The target is OsmC, an osmotically inducible bacterial protein. Its site is a largely hydrophobic groove formed by helices and loops, with an exposed strand along one edge and arginines on the rim. All structures and binding changes described here are computational predictions, not experimental observations.

Target sequence: MSKRHKVEFPGSNGARLAGILEMPEGREPRAYALFAHCFTCGKDVLSASRVARRLADLGIAVLRFDFTGLGESQGSFADTNFSSNVEDLLCAAGFLRKVHRPVDLLIGHSLGGAAVLAAAGDIPEARAIVTIAAPASPDHVVKQFACTLDTIRHQGQAEVELAGRPFVIKKQFLDDLDKHKADYIGDLGRPLLIYHSPVDRTVSIDEAAEIYNRARHPKSFISLDRADHLLTRRADADYLANTLAAWAEPYLSGKRG

Starting binder sequence: MTLRVDENDPDEVIAFFMFLFFLASSSGTTLSELLGDDEIEVLESAREAIRASLNNDDDDDDD

Predicted complex (target, then binder):
């Protein structure tokens, strides 16, 4: 059984961030996890809620939160980027360190997975890392827009239409694309578990292969065979949480100093 | 060539959102520096529609 506790803590730019701490009911948690959602979602998305509740039933407290400008958190999402969201994640880890215990387990979904990988070096207390449907690096996330990128490079710009509105994307925003590297994946220094579905329509499973190839042992991969990107089926979220807890056990059972 | 993102397909909207966030981060900017106000409003509306569909009250019907 689990119980939800609403929490608040300051983000990187001073915005008040809203979070939910999912706690084992009636006993001390054996571990604390930090869950970074996809940036288009929030702390209340079904998959995050289901995973957090299942992990809490297994004795792992889970903090999930709304990034700056999302959900119940303050700020404007238009003034954020990937780096500012990584900083919010560091603030959440700081909250756990100050108020409860240092985080044991970093879990990231989608861009939240990329954020966890980028942040891990600044959260040395974390004992294990999990990614779910995550892109390996910024340059890999753009592969599904390859035709659009070619048009921008050859014609100076391209349009992408959403809800009848043309989004004009200019070449100047591509100038540094090829300079990005995710060197930090090889230097995690902690066990890594990678989840990905072969039928994910948002992030190709090739991204999981890339993360796996860059990471050092110990590292593991678990296929989510039929899951969609957002894990909308309850059974997929339950399977993920159960296998995650089992995988993490040897890394969480030691004393923390 | 003009790519059309289906605002009713969460996979397509999320992929486009990730693409824009990546471009902004790569160029050391924010979404507001990459996009105009009208584009931000459309993007926010699409994100909120997906978030609302994913935060259905039925989540509490686990029992």
């Amino acid at each position: 059984m689990s119980k939800r506790h609403k929490v608040e803590f300051p983000g990187s730019n001073g915005a008040r961030l809203a979070g939910i701490l999912e706690m084992p009911e009636g006993r001390e948690p054996r571990a604390y996890a930090l869950f970074a959602h996809c940036f288009t979602c929030g702390k209340d998305v079904l998959s995050a809620s289901r995973v957090a509740r299942r992990l809490a039933d297994l004795g792992i407290a889970v903090l999930r939160f709304d990034f700056t400008g999302l959900g119940e958190s303050q700020g404007s999402f238009a003034d954020t980027n990937f780096s500012s969201n990584v900083e919010d994640l560091l603030c959440a880890a700081g909250f756990l360190r100050k108020v409860h215990r240092p985080v044991d387990l970093l879990i990231g979904h989608s861009l939240g997975g990329a954020a966890v990988l980028a942040a891990a070096g600044d959260i040395p207390e974390a004992r294990a890392i999990v990614t779910i449907a995550a892109p390996a690096s910024p340059d890999h996330v753009v592969k599904q827009f390859a035709c659009t990128l070619d048009t921008i490079r050859h014609q100076g710009q391209a349009e992408v239409e959403l809800a009848g509105r043309p989004f004009v994307i200019k070449k100047q925003f591509l100038d540094d694309l090829d300079k990005h590297k995710a060197d930090y994946i090889g230097d995690l220094g902690r066990p890594l578990l990678i989840y990905h579905s072969p039928v994910d329509r948002t992030v190709s499973i090739d991204e999981a292969a890339e993360i796996y190839n860059r990471a050092r042992h110990p590292k593991s991969f678990i296929s989510l065979d039929r899951a969609d990107h957002l894990l909308t089926r309850r059974a997929d979220a339950d399977y993920l949480a159960n296998t995650l807890a089992a995988w993490a056990e040897p890394y969480l059972s030691g004393k923390r100093g | 060539m003009t790519l059309r993102v289906d605002e009713n397909d969460p996979d397509e909207v999320i992929a486009f959102f990730m693409f824009l966030f990546f471009l902004a981060s790569s160029s050391g900017t924010t979404l507001s520096e990459l996009l105009g106000d009208d584009e931000i409003e459309v993007l926010e509306s699409a994100r909120e529609a997906i978030r609302a569909s994913l935060n259905n009250d039925d989540d509490d019907d686990d029992d």

The 63-residue minibinder pairs a short strand with the target's backbone at E161 and lays its first helix against target L111, V141 and F145. A loop then passes over target A78, and the second helix runs by target R165, F167 and F77.

The first step is M18A+N55A. Binder M18, on the first helix, sits among target L111, P135, V141 and V203, while N55, on the second, touches target D44 and hydrogen-bonds to the V45 backbone. The variant ranks far lower than the start. No reliable pose emerges; emptying a hydrophobic pocket is a plausible cause, though the lost hydrogen bond may contribute.

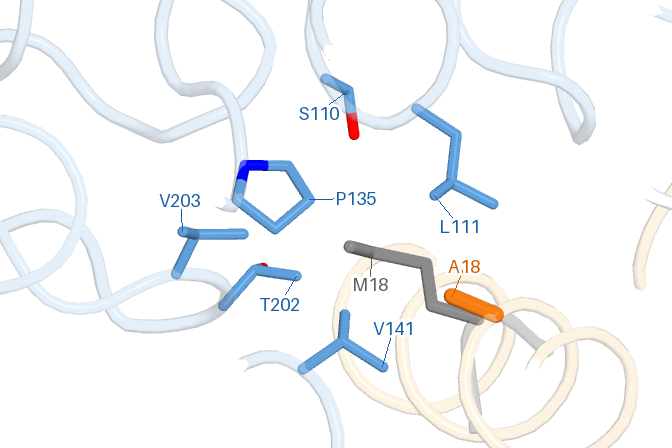
M18A, overlaid on the earlier pose, with the old side chain gray, the new one orange and target residues including L111, V141 and V203 blue. Here and below, any dashes link polar atoms that lie close in one sampled model; the description keeps to bonds found in a majority of the models.

In I14L+F16W+N55Q, binder I14 starts against target T202, H229 and L230, F16 against F145, V160, L162 and F167, and N55 against D44 and V45. Computed binding is about unchanged, so the start is kept. The leucine meets target T40 and L230, the tryptophan trades L162 for I169, and the glutamine keeps only D44. These conservative swaps seem to exchange comparable contacts.

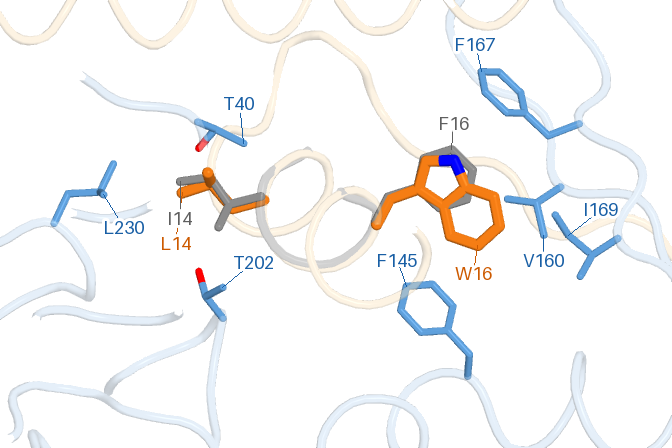
F16W and I14L with target T40, F145, V160, F167 and L230.

Next comes M1H+L3T+R47L. Binder M1 touches target C147, L3 leans on F145 while pairing with the E161 backbone, and R47 lies against T40 and L70. Computed binding goes down sharply, and the binder cannot be placed with confidence. More polar residues may loosen the N-terminal strand, but no single mutation can be blamed.

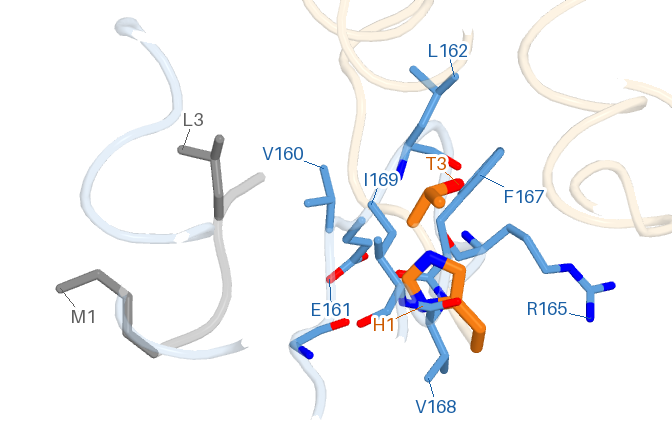
L3T and M1H, overlaid on the earlier pose, near target V160, E161 and L162.

F19M+F21G+T30M changes two aromatics on the first helix and a loop residue. Binder F19 contacts target V142, F145 and L149, F21 contacts F39, N81 and L111, and T30 rests on D79 and T80. The set is predicted to weaken binding greatly. There is no dependable pose to inspect, but glycine removes a whole side chain and probably destabilizes the helix too.

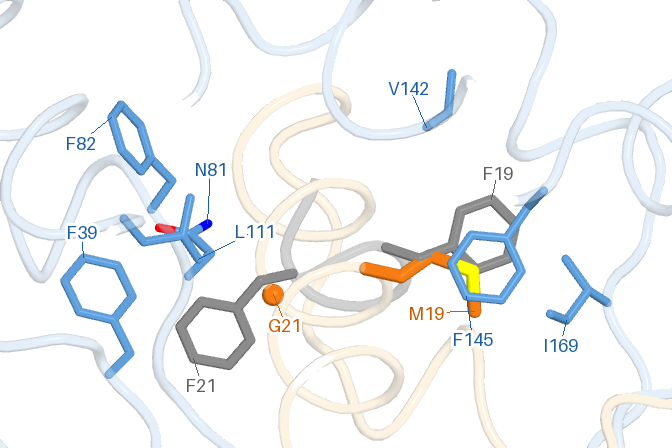
F21G and F19M, overlaid on the earlier pose, with target F39, L111, V142 and F145.

With D9Y+I40E, the binder residues in question are D9, salt-bridged to target R201, and I40, which covers target F77 and A78. This design ranks far lower, and its placement is uncertain. Either breaking the ion pair or setting a carboxylate on a nonpolar patch could be responsible.

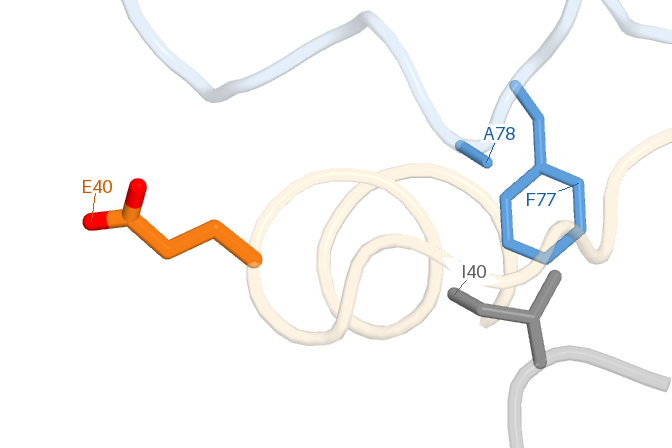
I40E, overlaid on the earlier pose, beside target F77 and A78.

L54V+D59E falls at the far end of the second helix, where binder L54 touches target V45 and L230, and D59 touches L46 and hydrogen-bonds to S49. The ranking hardly moves, and the start remains the best design so far. Valine keeps both neighbors and gains a backbone hydrogen bond with target L46, which the glutamate only grazes. This end appears tolerant of small changes.

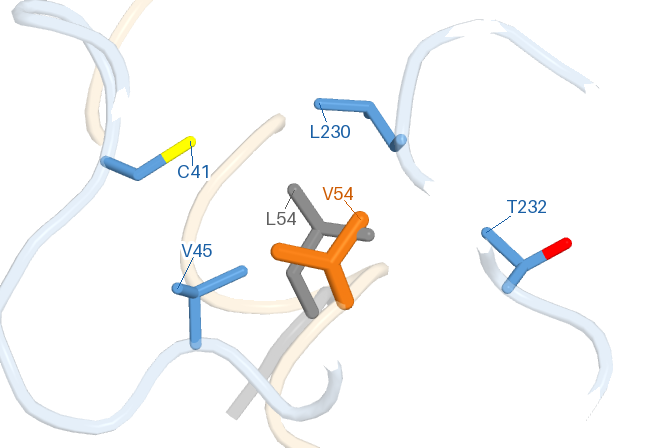
L54V with target V45, L230 and T232.

The next step is F21M+A46S. Binder F21 fills the space by target F39, N81 and L111, while A46, on the second helix, just brushes target L162. Computed binding goes up, and both mutations are carried forward. Methionine retains the ring's neighbors and adds a backbone hydrogen bond with target F82, and binder L23 reaches target L174. The flexible side chain may let the helix settle closer; the serine gains no contact, though its share is not isolated.

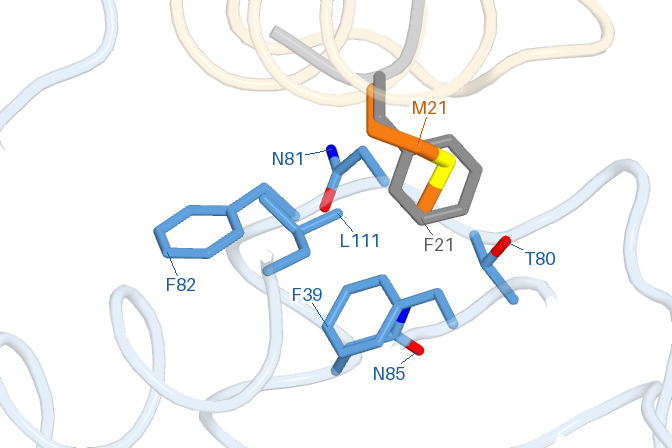
F21M among target F39, N81, F82 and L111.

R4Y+L23A involves binder R4, which forms a salt bridge with target E161, and L23, which lies on target F173, L174 and L177. The pair ranks about level with the best design so far and is not kept. Tyrosine rests on E161 without the charge pair, and alanine nearly leaves its patch. New hydrogen bonds from binder M1 and T2 to target E159 may compensate.

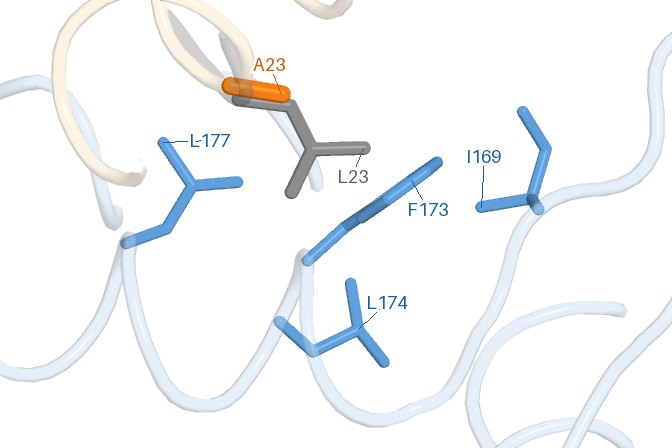
L23A facing target F173, L174 and L177.

In E39K+N55K, binder E39 starts on target R165 and F167, and N55 by now only skims D44 and L46. The mutations are predicted to weaken binding. K39 keeps target F167 and hydrogen-bonds to the P166 backbone, but neither it nor binder D38 now packs against R165, and K55 remains marginal. A positive charge probably fits poorly beside that arginine.

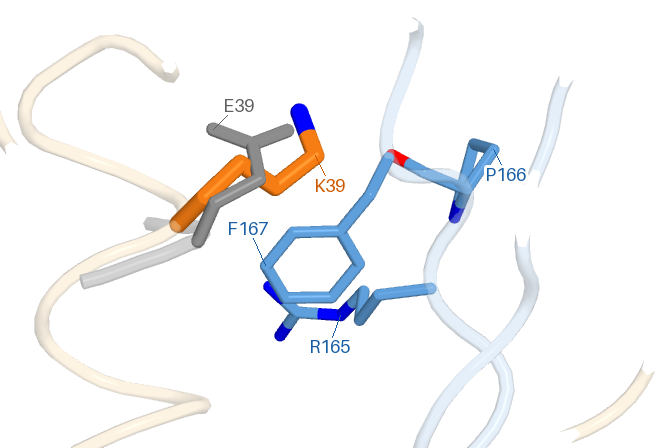
E39K beside target R165, P166 and F167.

F22M+D38Q+S46P spans both helices. Binder F22 nestles among target F82, L111, P135, P138 and V141, D38 pairs with R165, and S46 grazes L162. Computed binding goes down steeply. Methionine loses target P135, glutamine gives up the salt bridge, and proline contacts L162. Proline within a helix is a likely liability, but poorer pocket filling and the lost charge may matter as well.

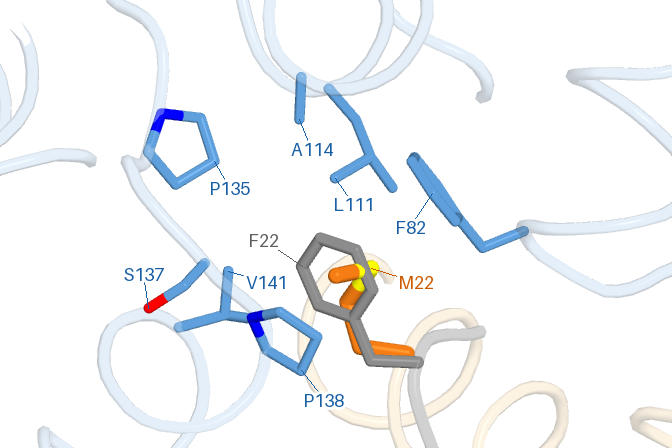
F22M among target F82, L111, P135, P138 and V141.

Then comes L3I+D11E+S25D. Binder L3 touches target F145 and V160, D11 forms a salt bridge with R201 and a hydrogen bond with T202, and S25 hydrogen-bonds to S83. The variant ranks lower. Isoleucine still pairs with the target strand but loses its side-chain packing. Glutamate keeps R201 yet approaches acidic target D228 as well as D200, while D25 retains the serine's contacts. Lost packing and added repulsion are reasonable suspects.

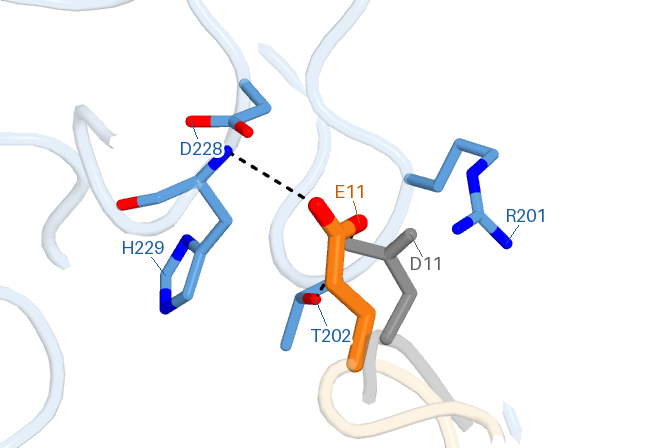
D11E with target R201, T202, D228 and H229.

D11Q+D38E+R47K alters binder D11 and D38, the partners of target R201 and R165, along with R47, which touches target T40 and L70 and hydrogen-bonds to the F39 and C41 backbones. Computed binding goes down. Q11 still bonds to target T202 but has no salt bridge, E38 preserves its own, and K47 shifts to target L70 and F77. Neutralizing position 11 is a plausible cost.

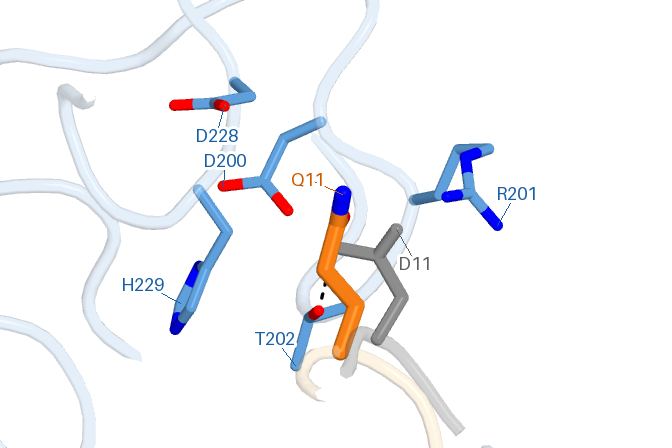
D11Q near target D200, R201 and T202.

In L3F+S32Y+E39D, binder L3 begins on target F145 and V160, S32 is hydrogen-bonded to A78, and E39 lies on R165 and F167. The combination ranks lower. The phenylalanine moves to target C147, T148 and T151, and tyrosine loses a hydrogen bond to A78. D39 gains a salt bridge with target R165, but binder L20, D38 and V42 lose packing along that strand edge, which may outweigh it.

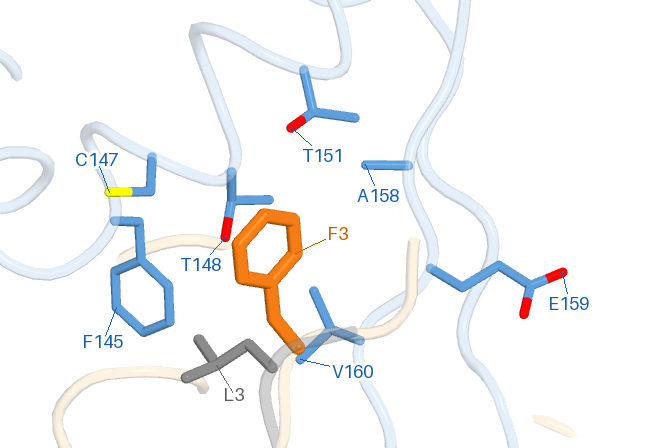
L3F with target F145, C147, T148, T151 and V160.

L31P+E39R revisits binder E39, on target R165 and F167, together with loop residue L31, which covers target F77 and A78 and makes backbone hydrogen bonds with A78 and T80. It is predicted to weaken binding severely. Proline, which lacks an amide hydrogen, loses those bonds and F77, while arginine puts its charge next to target R165. Both mutations look costly, the latter echoing the lysine tried there.

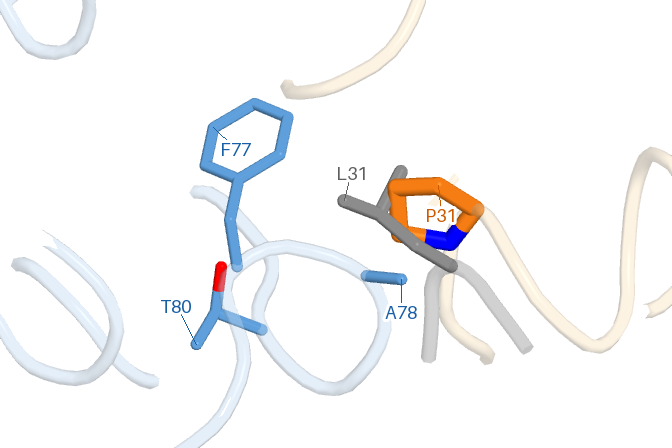
L31P against target F77, A78 and T80.

T29V+R47L+D57Q follows. Binder T29 hydrogen-bonds through its backbone to target N81, R47 bonds to the F39 and C41 backbones, and D57 has no steady partner. This design ranks higher and becomes the best design so far. Valine keeps the bond and adds target F173, leucine lies on T40 and F77, and glutamine reaches T232. Added nonpolar contact apparently makes up for the arginine's hydrogen bonds. R47L also accompanied M1H+L3T, which now points suspicion toward those N-terminal mutations.

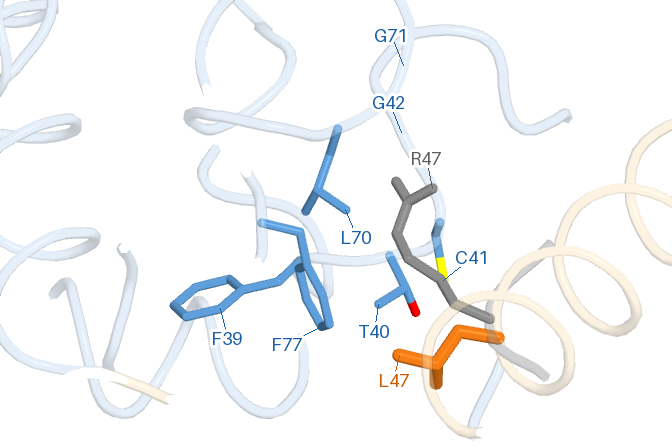
R47L with target F39, T40, C41, L70 and F77.

In F16W+S26L+S32G, binder F16 sits on target F145, V160, L162 and F167, S26 on L177 and H180, and S32 on A78. The trio is predicted to strengthen binding and is carried forward. L26 keeps its neighbors and extends to target P138, D139 and V142. Tryptophan holds only target V160 and F167, and glycine only the backbone bond to A78. Leucine filling spare room is the likeliest explanation, though it is never tested alone.

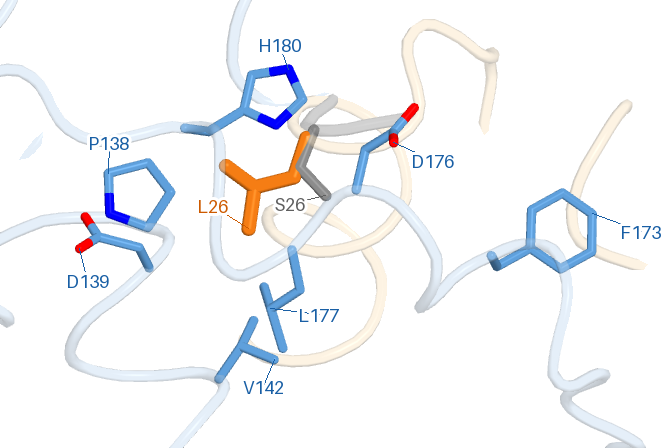
S26L among target P138, D139, V142, L177 and H180.

A15S+S25D stays on the first helix, where binder A15 lightly touches target F145 and T202, and S25 lies against N81 and F82 and hydrogen-bonds to S83. Computed binding holds about steady, and neither mutation is kept. Serine remains peripheral, and aspartate preserves the bonds to target S83. That suggests S25D was not the main burden in L3I+D11E+S25D.

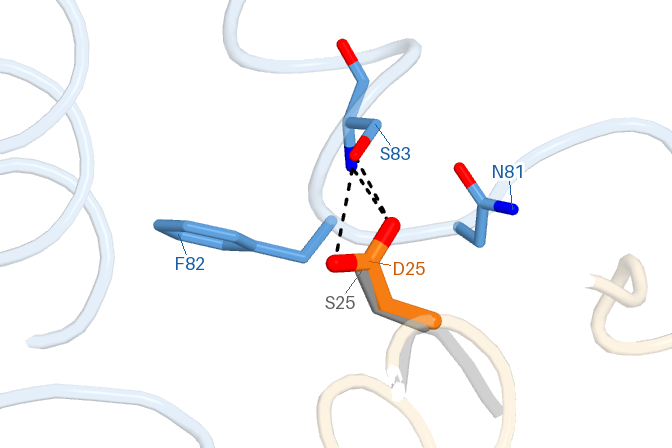
S25D beside target N81, F82 and S83.

In S27W+L31Q+E44L, binder S27 touches target F173 and hydrogen-bonds to its backbone, L31 covers F77 and A78, and E44 also meets F77. The variant ranks far lower, with no trustworthy pose. Tryptophan may be too bulky here, and glutamine a poor cover for the aromatic patch, but there are no contacts to confirm either idea.

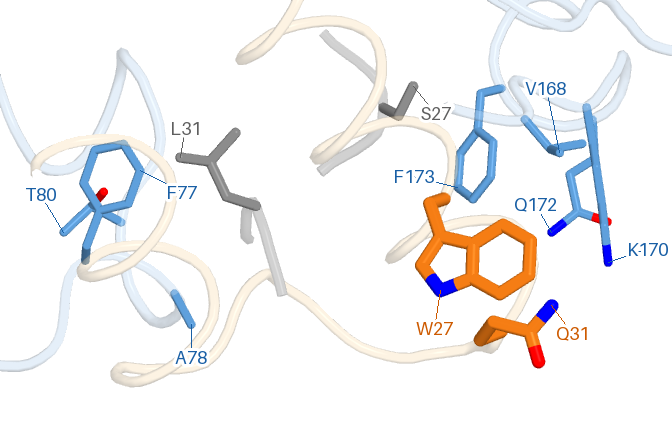
L31Q and S27W, overlaid on the earlier pose, with target F77, A78, T80 and F173.

The best design overall carries F16W+F21M+S26L+T29V+S32G+A46S+R47L+D57Q. It ranks far higher than the start, and its interface is predicted with confidence.

Final sequence: MTLRVDENDPDEVIAWFMFLMFLASLSGVTLGELLGDDEIEVLESSLEAIRASLNNQDDDDDD

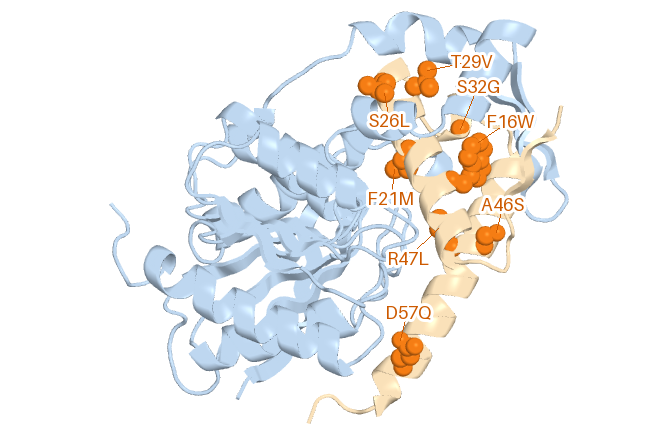
The whole final complex, with the target pale blue, the binder pale orange and side chains that differ from the start as orange spheres.

For this target, the predictions favor a hydrophobic first helix in the groove, with binder aromatics at 16, 17, 19 and 22 and methionine at 18. The higher-ranking designs add methionine at 21 beside target F82, leucine at 26 between target P138 and L177, and valine at 29 against target F173. Nonpolar binder residues at 31, 40, 43 and 47 cover target F77 and A78. Around this core, the predictions favor backbone pairing with target E161, leucine at binder position 3, and a small hydrogen-bonding side chain at 25 for target S83. The rim suits acids: binder D9 and D11 for target R201, and D38 and E39 beside target R165.

Because the mutations come in groups, the warnings are inferences too. The predictions favor avoiding truncation at binder positions 18 and 21, proline at 31 or 46, polar replacements at 3, 31 and 40, loss of the acids facing the target's arginines, and a positive charge at 39.